# Mutating a minibinder against an HxlR family transcriptional regulator

The target is an HxlR family transcriptional regulator from Rhizobiaceae.

Target sequence: MRDCPVMATIEVIGGKWKPRILWRLRDGPATFGDLRRYVGVSEKVLSENLAALQRDGIVSRQPQKEGEIVYVEYGYTAYGRSLVPVLDAMGDWGMGHAERQSDRSNSELKSEGCAG

Starting binder sequence: PSRAELLRGYRLYRRALERGDEEAREELRYYFYSLLAAEMVENGEEPEDEDDEDFTDEEILAWYERRLQ

Computed backbone of the complex, before any changes:
């Protein structure tokens, strides 16, 4: 992995759900419920993906309490924020690619949003 | 996760179930899953199977109880 720096990045942010989670967190911290609704995946799958991002030091868990209500917010760590320009570049490229595919095939393509 | 987080989550979840408070139950399931994720991080665990069904109420209570005894 250290021999291919792009693969080092993919090992952290790759997969079906991690890019979508990280994309949402660009807009600020989100609760577990917010992420579940945005990503559209089961609670268990989301929990597993969040654990992986936490293990890699990208996302942090921030327990919160409002009166009797407890909940958790997730957000980028200081280190994890270094991925934001990478995600921005990926998003920019992806939108351009989607437009190119739409022009060539006249197919339905979504030009933004990584949520399923 | 800390023992304080486990105890708080457990007590609140039990209370929501006893009262039939579905809104609280939903939010406390999310809290439970955040603790589950934190435990995976602490233990260095990898996801095993992504198509498993979500935990039942009884499974969540048992999960807490095993850790709080």
């Amino acid at each position: 992995m250290r021999d291919c720096p792009v693969m080092a990045t993919i090992e952290v942010i790759g997969g079906k759900w991690k890019p979508r989670i990280l994309w949402r967190l660009r807009d600020g911290p989100a609760t577990f419920g917010d992420l579940r609704r945005y990503v559209g995946v089961s609670e268990k799958v989301l929990s597993e993906n969040l654990a992986a991002l936490q293990r890699d030091g990208i996302v942090s868990r921030q327990p919160q309490k409002e009166g009797e209500i407890v909940y958790v917010e997730y957000g980028y760590t200081a280190y994890g924020r270094s991925l934001v320009p990478v995600l921005d570049a990926m998003g920019d490229w992806g939108m351009g690619h989607a437009e190119r595919q739409s022009d060539r095939s006249n197919s339905e393509l979504k030009s933004e949003g990584c949520a399923g | 996760p800390s023992r304080a987080e486990l105890l708080r989550g457990y007590r609140l979840y039990r209370r929501a179930l006893e009262r039939g408070d579905e809104e609280a139950r939903e939010e406390l399931r999310y809290y439970f899953y955040s603790l589950l994720a934190a435990e995976m991080v602490e233990n260095g665990e990898e996801p095993e199977d992504e198509d498993d069904e979500d935990f039942t109420d009884e499974e969540i209570l048992a999960w807490y109880e095993r850790r709080l005894q």

Every structure and effect on binding here is a computed estimate, presumably a sensible one, and none has been measured.

## Variant 1: glutamate 50 to aspartate

The binder's Glu50 lies in a loop and only grazes target Val45 and Glu48. What does shortening it do?

Prediction: Binding is expected to stay about the same, so the starting binder remains the working design. Asp50 has no lasting contact with the target, and the original touch probably contributes little.

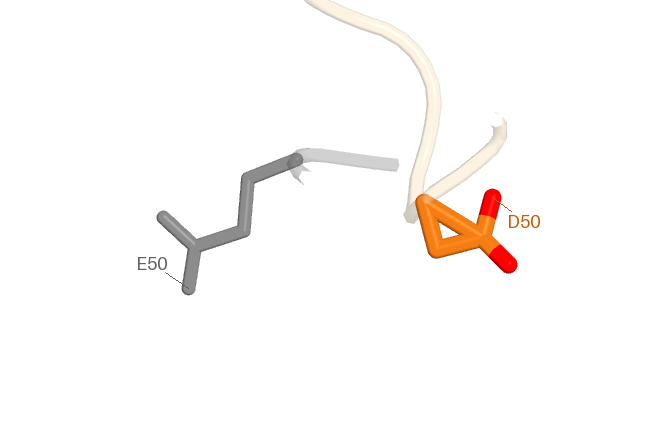
Glutamate 50 to aspartate, with the old binder laid onto the new pose, the old side chain gray and the new orange; target residues, blue elsewhere, are too distant to appear. These views use one predicted model apiece and draw its polar contacts as dashes; the text goes by what most predictions agree on, which may be fewer bonds.

## Variant 2: tyrosine 30 to phenylalanine

Tyr30, in the binder's second helix, rests against target Phe32, Gly33, Arg36 and Glu43. Does its hydroxyl matter?

Prediction: Removing it leaves modelled binding roughly level, and the working design is unchanged. The ring may do most of the work, though this variant's placement on the target is too uncertain to confirm that.

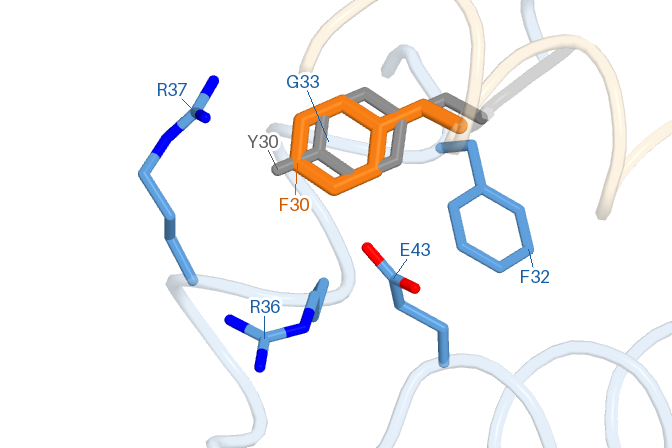
Tyrosine 30 to phenylalanine, beside target Phe32, Gly33, Arg36 and Glu43.

## Variant 3: tyrosine 30 to glutamine

What if a flexible amide replaces the same binder ring, beside target Phe32 and Arg36?

Prediction: This mutation is predicted to diminish binding, and Tyr30 stays. No reliable pose emerges, but the contrast with phenylalanine suggests that this patch prefers a broad aromatic surface to a polar group.

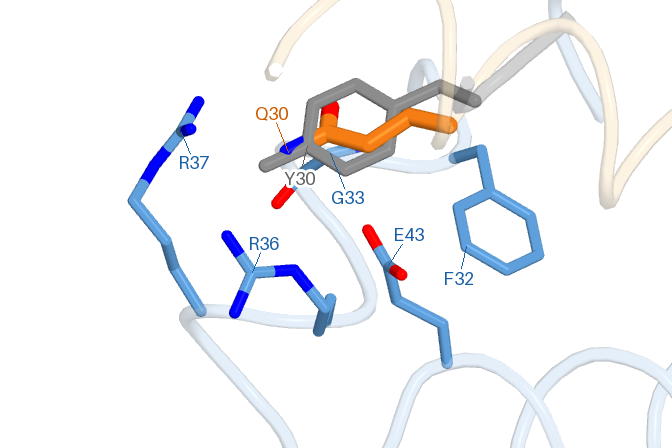
Tyrosine 30 to glutamine, with target Phe32, Gly33, Arg36 and Glu43.

## Variant 4: arginine 8 to glutamate and aspartate 49 to asparagine

Arg8, in the binder's first helix, touches target Val70 and sits near the similarly charged target Lys65. Binder loop residue Asp49 brushes target Glu48. What follows from reversing one charge and neutralizing the other?

Prediction: The pair is predicted to boost binding, and both mutations enter the working design. Glu8 forms a salt bridge with target Lys65 and still touches Val70, while Asn49 grazes target Lys44. Binder Ser34 trades hydrogen bonding to target Arg61 for packing against target Tyr74. Turning repulsion into attraction is a plausible cause, although neither mutation is tested alone.

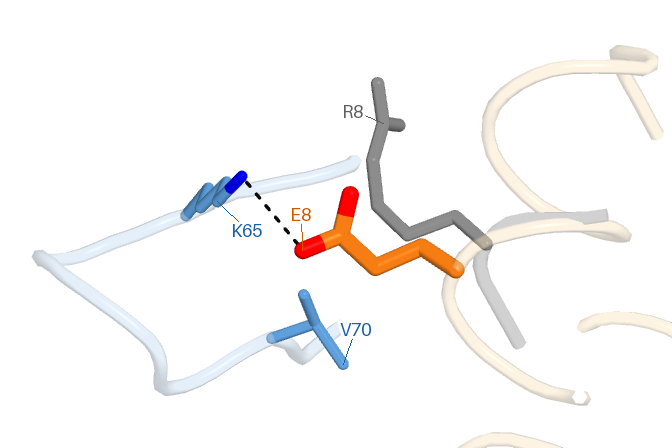
Arginine 8 to glutamate, near target Lys65 and Val70.

## Variant 5: glutamate 53 to glutamine

Glu53, in the binder's loop, makes only glancing contact with target Lys44. How does removing its charge affect binding?

Prediction: Little change is computed, and the mutation is not kept. Gln53 is just as peripheral, which may explain why, although binder Ser34 loses its contact with target Tyr74.

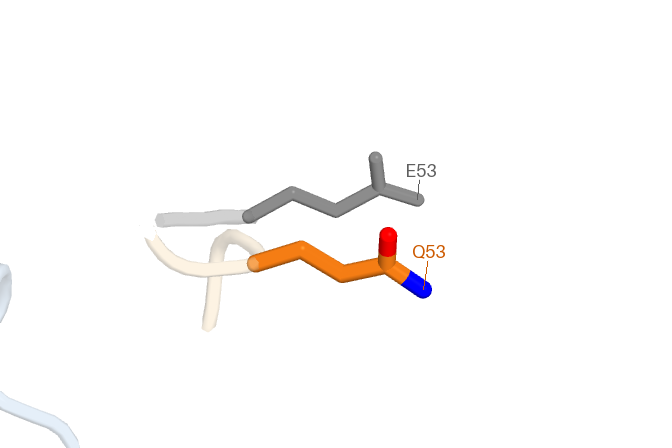
Glutamate 53 to glutamine, with no target residue near enough to draw.

## Variant 6: tyrosine 33 to arginine and methionine 40 to glutamine

In the binder's second helix, Tyr33 lies against target Phe32, Glu43, Lys44 and Ser47, with a backbone hydrogen bond to that serine. Binder Met40 meets target Glu48 and Ala51. How do more polar side chains fare here?

Prediction: They are predicted to diminish binding sharply, and both are discarded. The new contacts cannot be trusted. Losing aromatic and nonpolar packing is a likely cause, but each mutation's share is unknown.

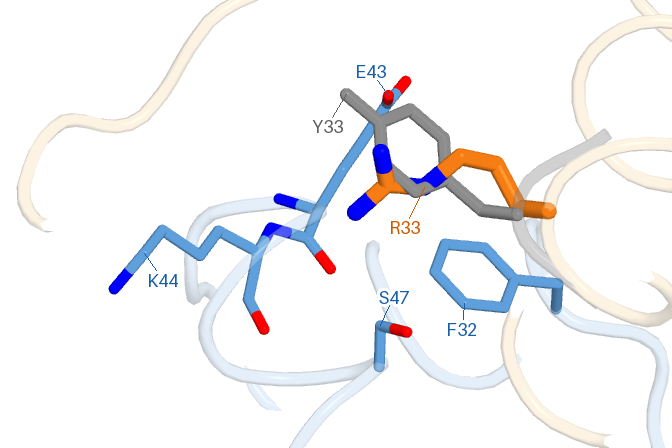
Tyrosine 33 to arginine, among target Phe32, Glu43, Lys44 and Ser47.

## Variant 7: glutamate 5 to arginine and aspartate 54 to leucine

Glu5, in the binder's first helix, forms a salt bridge with target Arg61 and touches target Pro63. Binder loop residue Asp54 hydrogen bonds to the backbone of target Lys44 but lies near the target's acidic Glu43. What happens when both acids go?

Prediction: Diminished binding is expected, so the working design keeps both. The pose is uncertain. Arg5 could repel target Arg61, and leucine's side chain cannot hydrogen bond, so either mutation might be responsible.

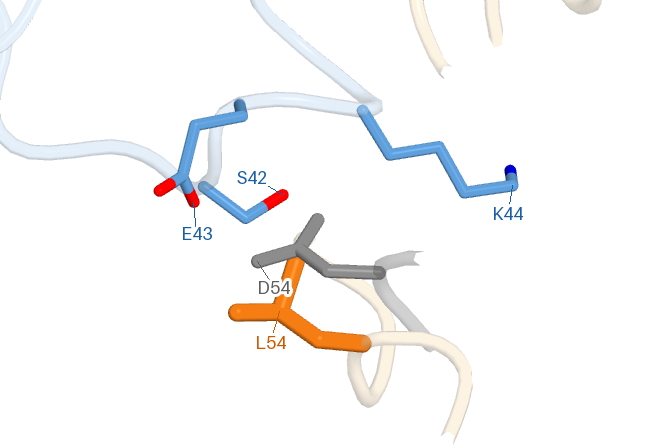
Aspartate 54 to leucine, next to target Ser42, Glu43 and Lys44.

## Variant 8: alanine 37 to leucine

Ala37, in the binder's second helix, sits against target Ser47 and Ala51 and makes a backbone hydrogen bond to the serine. What does a larger nonpolar side chain do?

Prediction: Leucine is predicted to diminish binding and is dropped. Its position is not dependably modelled, but the helix probably lies too close to the target here to accommodate it.

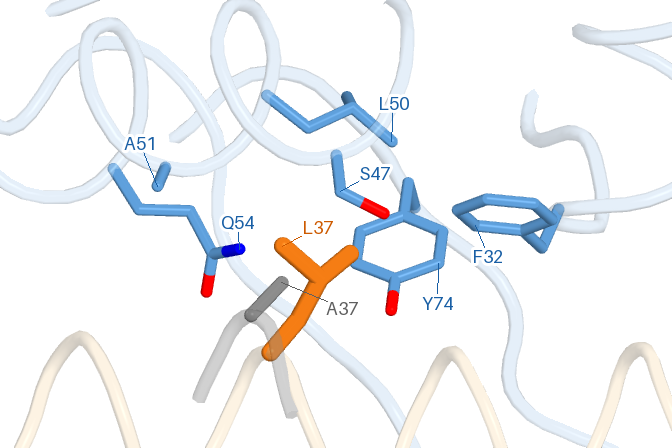
Alanine 37 to leucine, facing target Phe32, Ser47, Leu50, Ala51 and Tyr74.

## Variant 9: glutamate 18 to alanine

Glu18, in the binder's first helix, has no persistent contact with the target. Does replacing it make a difference?

Prediction: The mutation is predicted to boost binding and joins the working design. Ala18 has no stable target contact either. Binder Arg29 loses its salt bridge to target Glu43, and binder Asp54 its hydrogen bond to target Lys44, so the contacts do not explain the gain. Alanine's tendency to form helices may contribute.

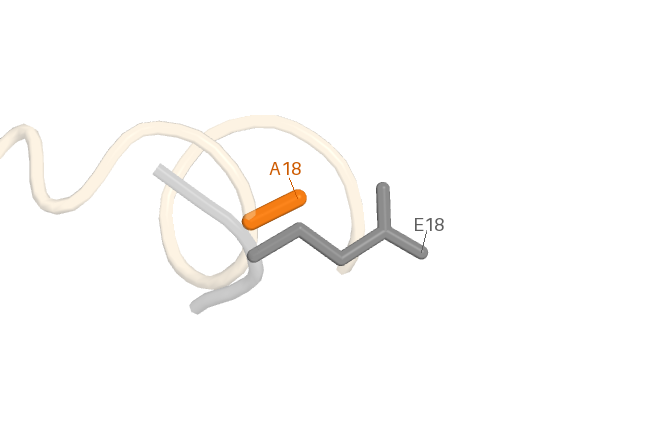
Glutamate 18 to alanine, with no target residue within drawing range.

## Variant 10: tyrosine 30 to asparagine and alanine 37 to valine

Binder Tyr30 covers target Phe32, Gly33, Arg36 and Glu43, while binder Ala37 meets target Ser47 and Ala51. What comes of shrinking the first and enlarging the second?

Prediction: Modelled binding diminishes greatly, and neither mutation is kept. Asn30 hydrogen bonds to the backbone of target Gly33 but lacks the ring's packing. Val37 reaches target Leu50, while the backbone hydrogen bonds from binder positions 33 and 37 to target Ser47 disappear. Both lost surface and crowding may be involved.

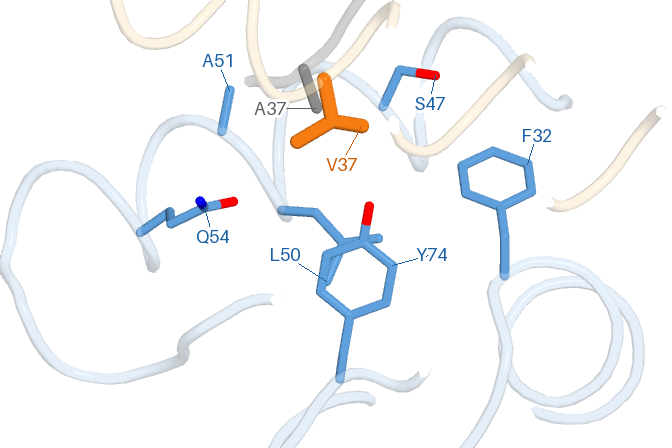
Alanine 37 to valine, near target Ser47, Leu50 and Ala51.

## Variant 11: leucine 35 to tryptophan and valine 41 to leucine

In the binder's second helix, Leu35 scarcely reaches target Arg61, and Val41 rests on target Ala51 and Gln54. How is added bulk at both sites received?

Prediction: It is predicted to diminish binding severely, leaving the working design as it is. With no trustworthy pose, crowding is only a guess, and it could arise at either site.

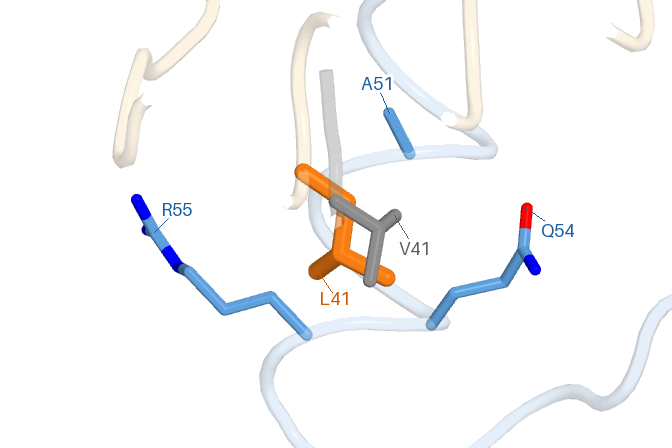
Valine 41 to leucine, beside target Ala51, Gln54 and Arg55.

## Variant 12: valine 41 to alanine

What if binder Val41 instead presents a smaller side chain to target Ala51 and Gln54?

Prediction: Alanine is predicted to boost binding greatly and is carried forward. Ala41 touches the same target residues, while the binder's loop gains hydrogen bonds to target Lys44 through Asn49 and the backbone of Asp51. A smaller side chain may let the helix and loop settle more comfortably against the target.

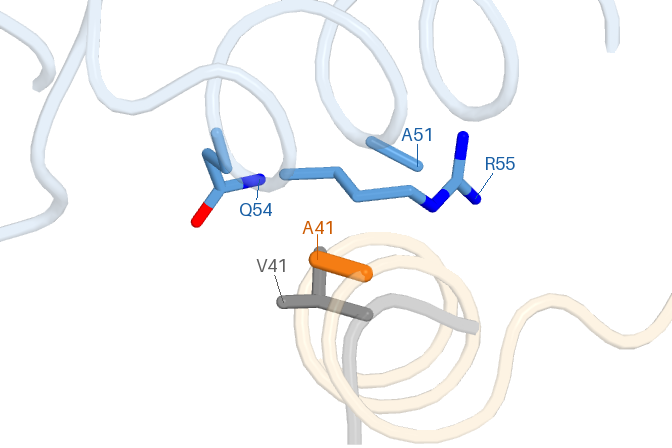
Valine 41 to alanine, against target Ala51, Gln54 and Arg55.

## Variant 13: tyrosine 33 to arginine and aspartate 52 to threonine

Binder Tyr33 still contacts target Phe32, Glu43, Lys44 and Ser47, while binder loop residue Asp52 now only skims that lysine. How does this pairing fare?

Prediction: Binding is expected to diminish steeply, and both mutations are set aside. Arg33 keeps much of the packing and adds a salt bridge to target Glu43, and Thr52 stays marginal. However, binder Ala37 loses its hydrogen bond to target Ser47, and binder Pro47 and Asn49 lose their hold on target Lys44. As in variant 6, arginine seems a poor substitute for the ring, though it is never tested alone.

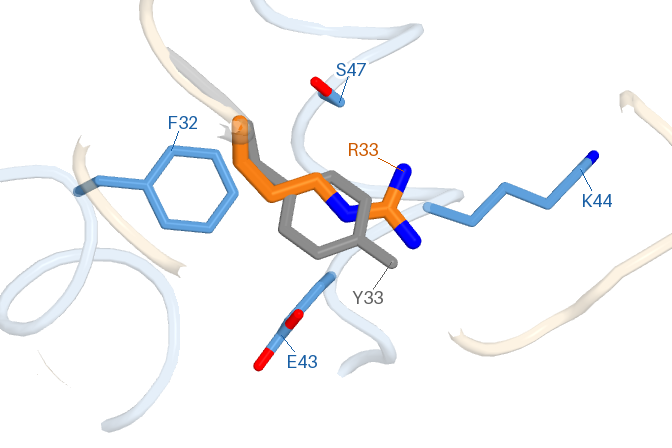
Tyrosine 33 to arginine, alongside target Phe32, Glu43, Lys44 and Ser47.

## Variant 14: aspartate 51 to glycine

Asp51, in the binder's loop, makes a backbone hydrogen bond to target Lys44. What does deleting its side chain do?

Prediction: Computed binding holds about steady, and the working design retains aspartate. Gly51 preserves the bond, which needs no side chain and may explain the tolerance. Binder Asn49 loses its hydrogen bond to target Lys44, while binder Ala41 gains contact with target Arg55.

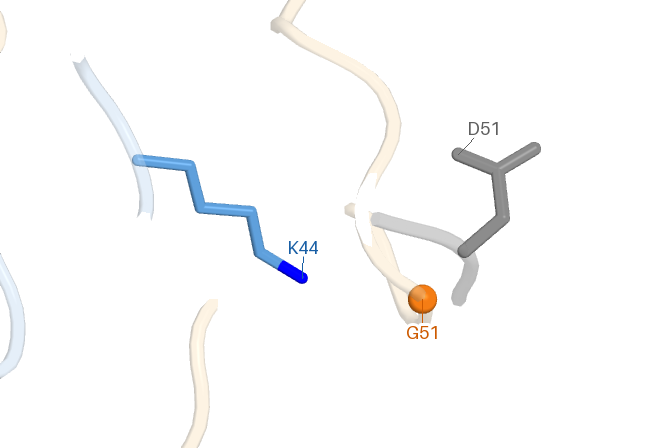
Aspartate 51 to glycine, beside target Lys44.

## Variant 15: glutamate 5 to glutamine

Binder Glu5 pairs with target Arg61 and leans on target Pro63. What is the effect of a neutral side chain of similar shape?

Prediction: Glutamine is predicted to diminish binding heavily, so Glu5 stays. Gln5 still touches target Pro63, but a hydrogen bond replaces the salt bridge, and contacts shift around target Lys44 and Arg55. Since the shape hardly changes, the negative charge appears to be what matters.

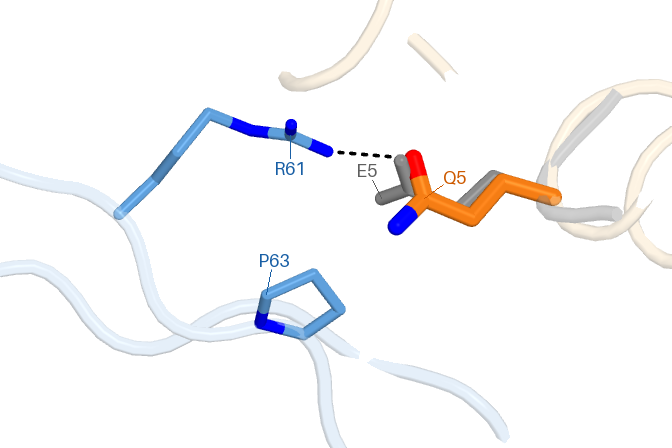
Glutamate 5 to glutamine, with target Arg61 and Pro63.

## Variant 16: alanine 37 to valine

Binder Ala37 remains against target Ser47 and Ala51. How does valine fare there without an accompanying mutation?

Prediction: On its own it diminishes predicted binding, and alanine is retained. Val37 additionally touches target Phe32, Leu50 and Tyr74, yet binder positions 33 and 37 again lose their backbone hydrogen bonds to target Ser47. Extra bulk probably props the helix away, which would also fit the leucine result.

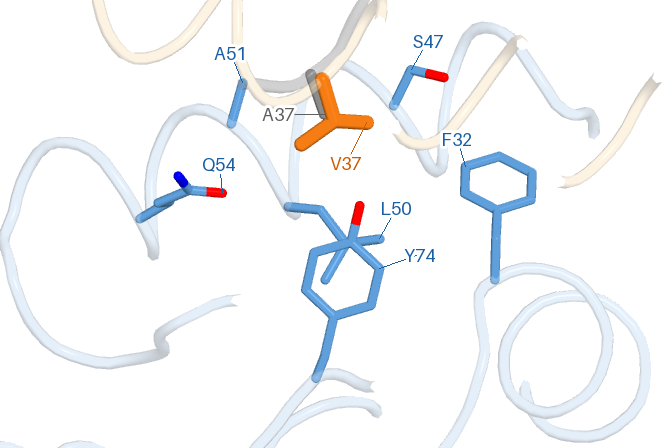
Alanine 37 to valine, amid target Phe32, Ser47, Leu50, Ala51 and Tyr74.

## Variant 17: alanine 38 to threonine

Ala38, in the binder's second helix, touches target Arg61. What does a branched side chain with a hydroxyl bring?

Prediction: The mutation is expected to diminish binding and is not adopted. Thr38 hydrogen bonds to target Gln54, and binder Ser34 takes over contact with target Arg61. Binder Tyr31 loses packing with target Val72, and binder Met40 its backbone bond to target Arg55. The new hydrogen bond may not repay a disturbed fit along the helix.

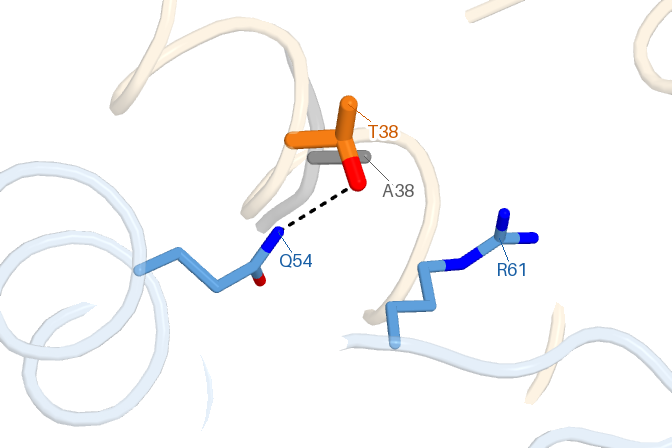
Alanine 38 to threonine, near target Gln54 and Arg61.

## Variant 18: tyrosine 31 to valine

Tyr31, in the binder's second helix, lies across Val70, Tyr71 and Val72 of a target strand. What happens with a compact nonpolar residue there?

Prediction: Greatly diminished binding is predicted, and Tyr31 remains. Val31 reaches only target Val70, and some contacts with target Ser47 and Lys44 vanish as others form elsewhere. Valine is probably too short to cover the strand.

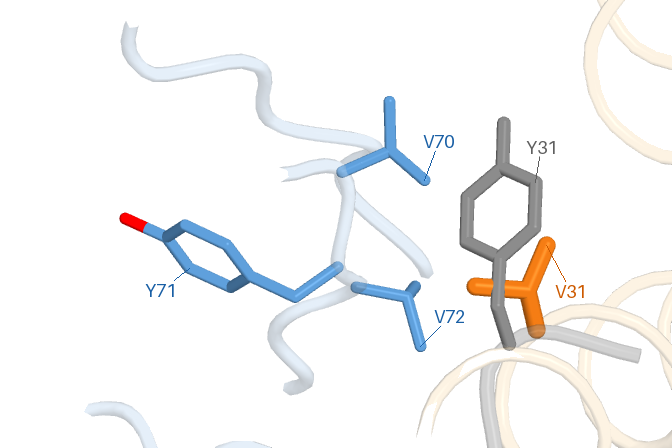
Tyrosine 31 to valine, opposite target Val70, Tyr71 and Val72.

## Variant 19: arginine 15 to glutamate and aspartate 54 to glutamate

Arg15, in the binder's first helix, forms a salt bridge with target Glu68, and binder loop residue Asp54 sits near target Glu43. What results from reversing the first charge and lengthening the second side chain?

Prediction: Modelled binding is essentially unchanged, and neither mutation is kept. Glu15 has no regular target partner, Glu54 still faces a like charge, and some contacts with target Ser47 and Ala51 are lost. The contacts do not explain this tolerance, though the bridge from Arg15 may be dispensable.

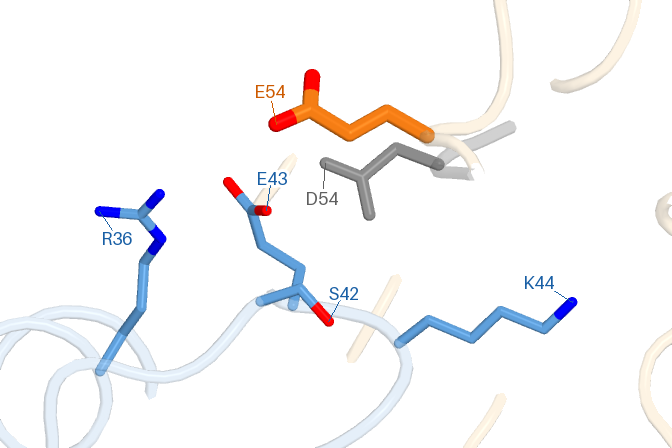
Aspartate 54 to glutamate, near target Arg36, Ser42, Glu43 and Lys44.

## The final design

The best design overall is variant 12, which combines arginine 8 to glutamate, glutamate 18 to alanine, valine 41 to alanine and aspartate 49 to asparagine. Together they are predicted to boost binding greatly over the start, with a confidently modelled interface.

Final binder sequence: PSRAELLEGYRLYRRALARGDEEAREELRYYFYSLLAAEMAENGEEPENEDDEDFTDEEILAWYERRLQ

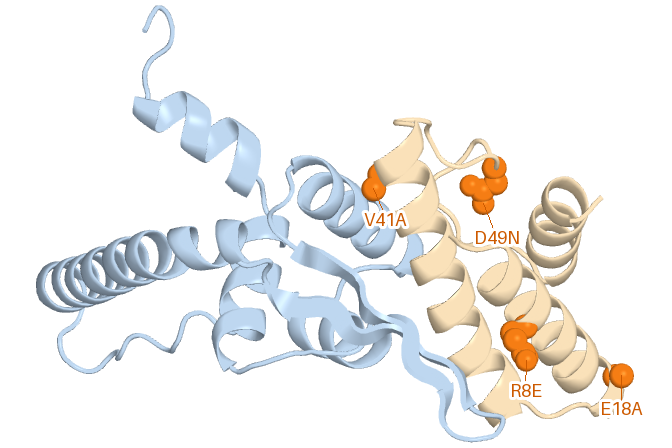
The final complex, with the target pale blue, the binder pale orange and the side chains that differ from the start as orange spheres.

## What this target wants from a binder

The predictions favor aromatic rings at positions 30, 31 and 33 of the binder's second helix. Tyr30 and Tyr33 cover the region around target Phe32 and Glu43, while Tyr31 spans target Val70 to Val72. Phenylalanine may serve at position 30, and the case for Tyr33 rests on paired mutations.

Further along that helix, they favor alanine at positions 37, 38 and 41, facing target Ser47, Ala51, Gln54 and Arg61. Larger side chains are best avoided there, since predicted binding can diminish even when they add contacts.

On the binder's first helix, the predictions favor a negative charge at position 5, opposite target Arg61, where a neutral amide is a poor substitute. An acid at position 8, opposite target Lys65, probably helps too. The binder's loop near target Lys44 is more forgiving, with the mutations at positions 50, 51 and 53 making little difference to predicted binding.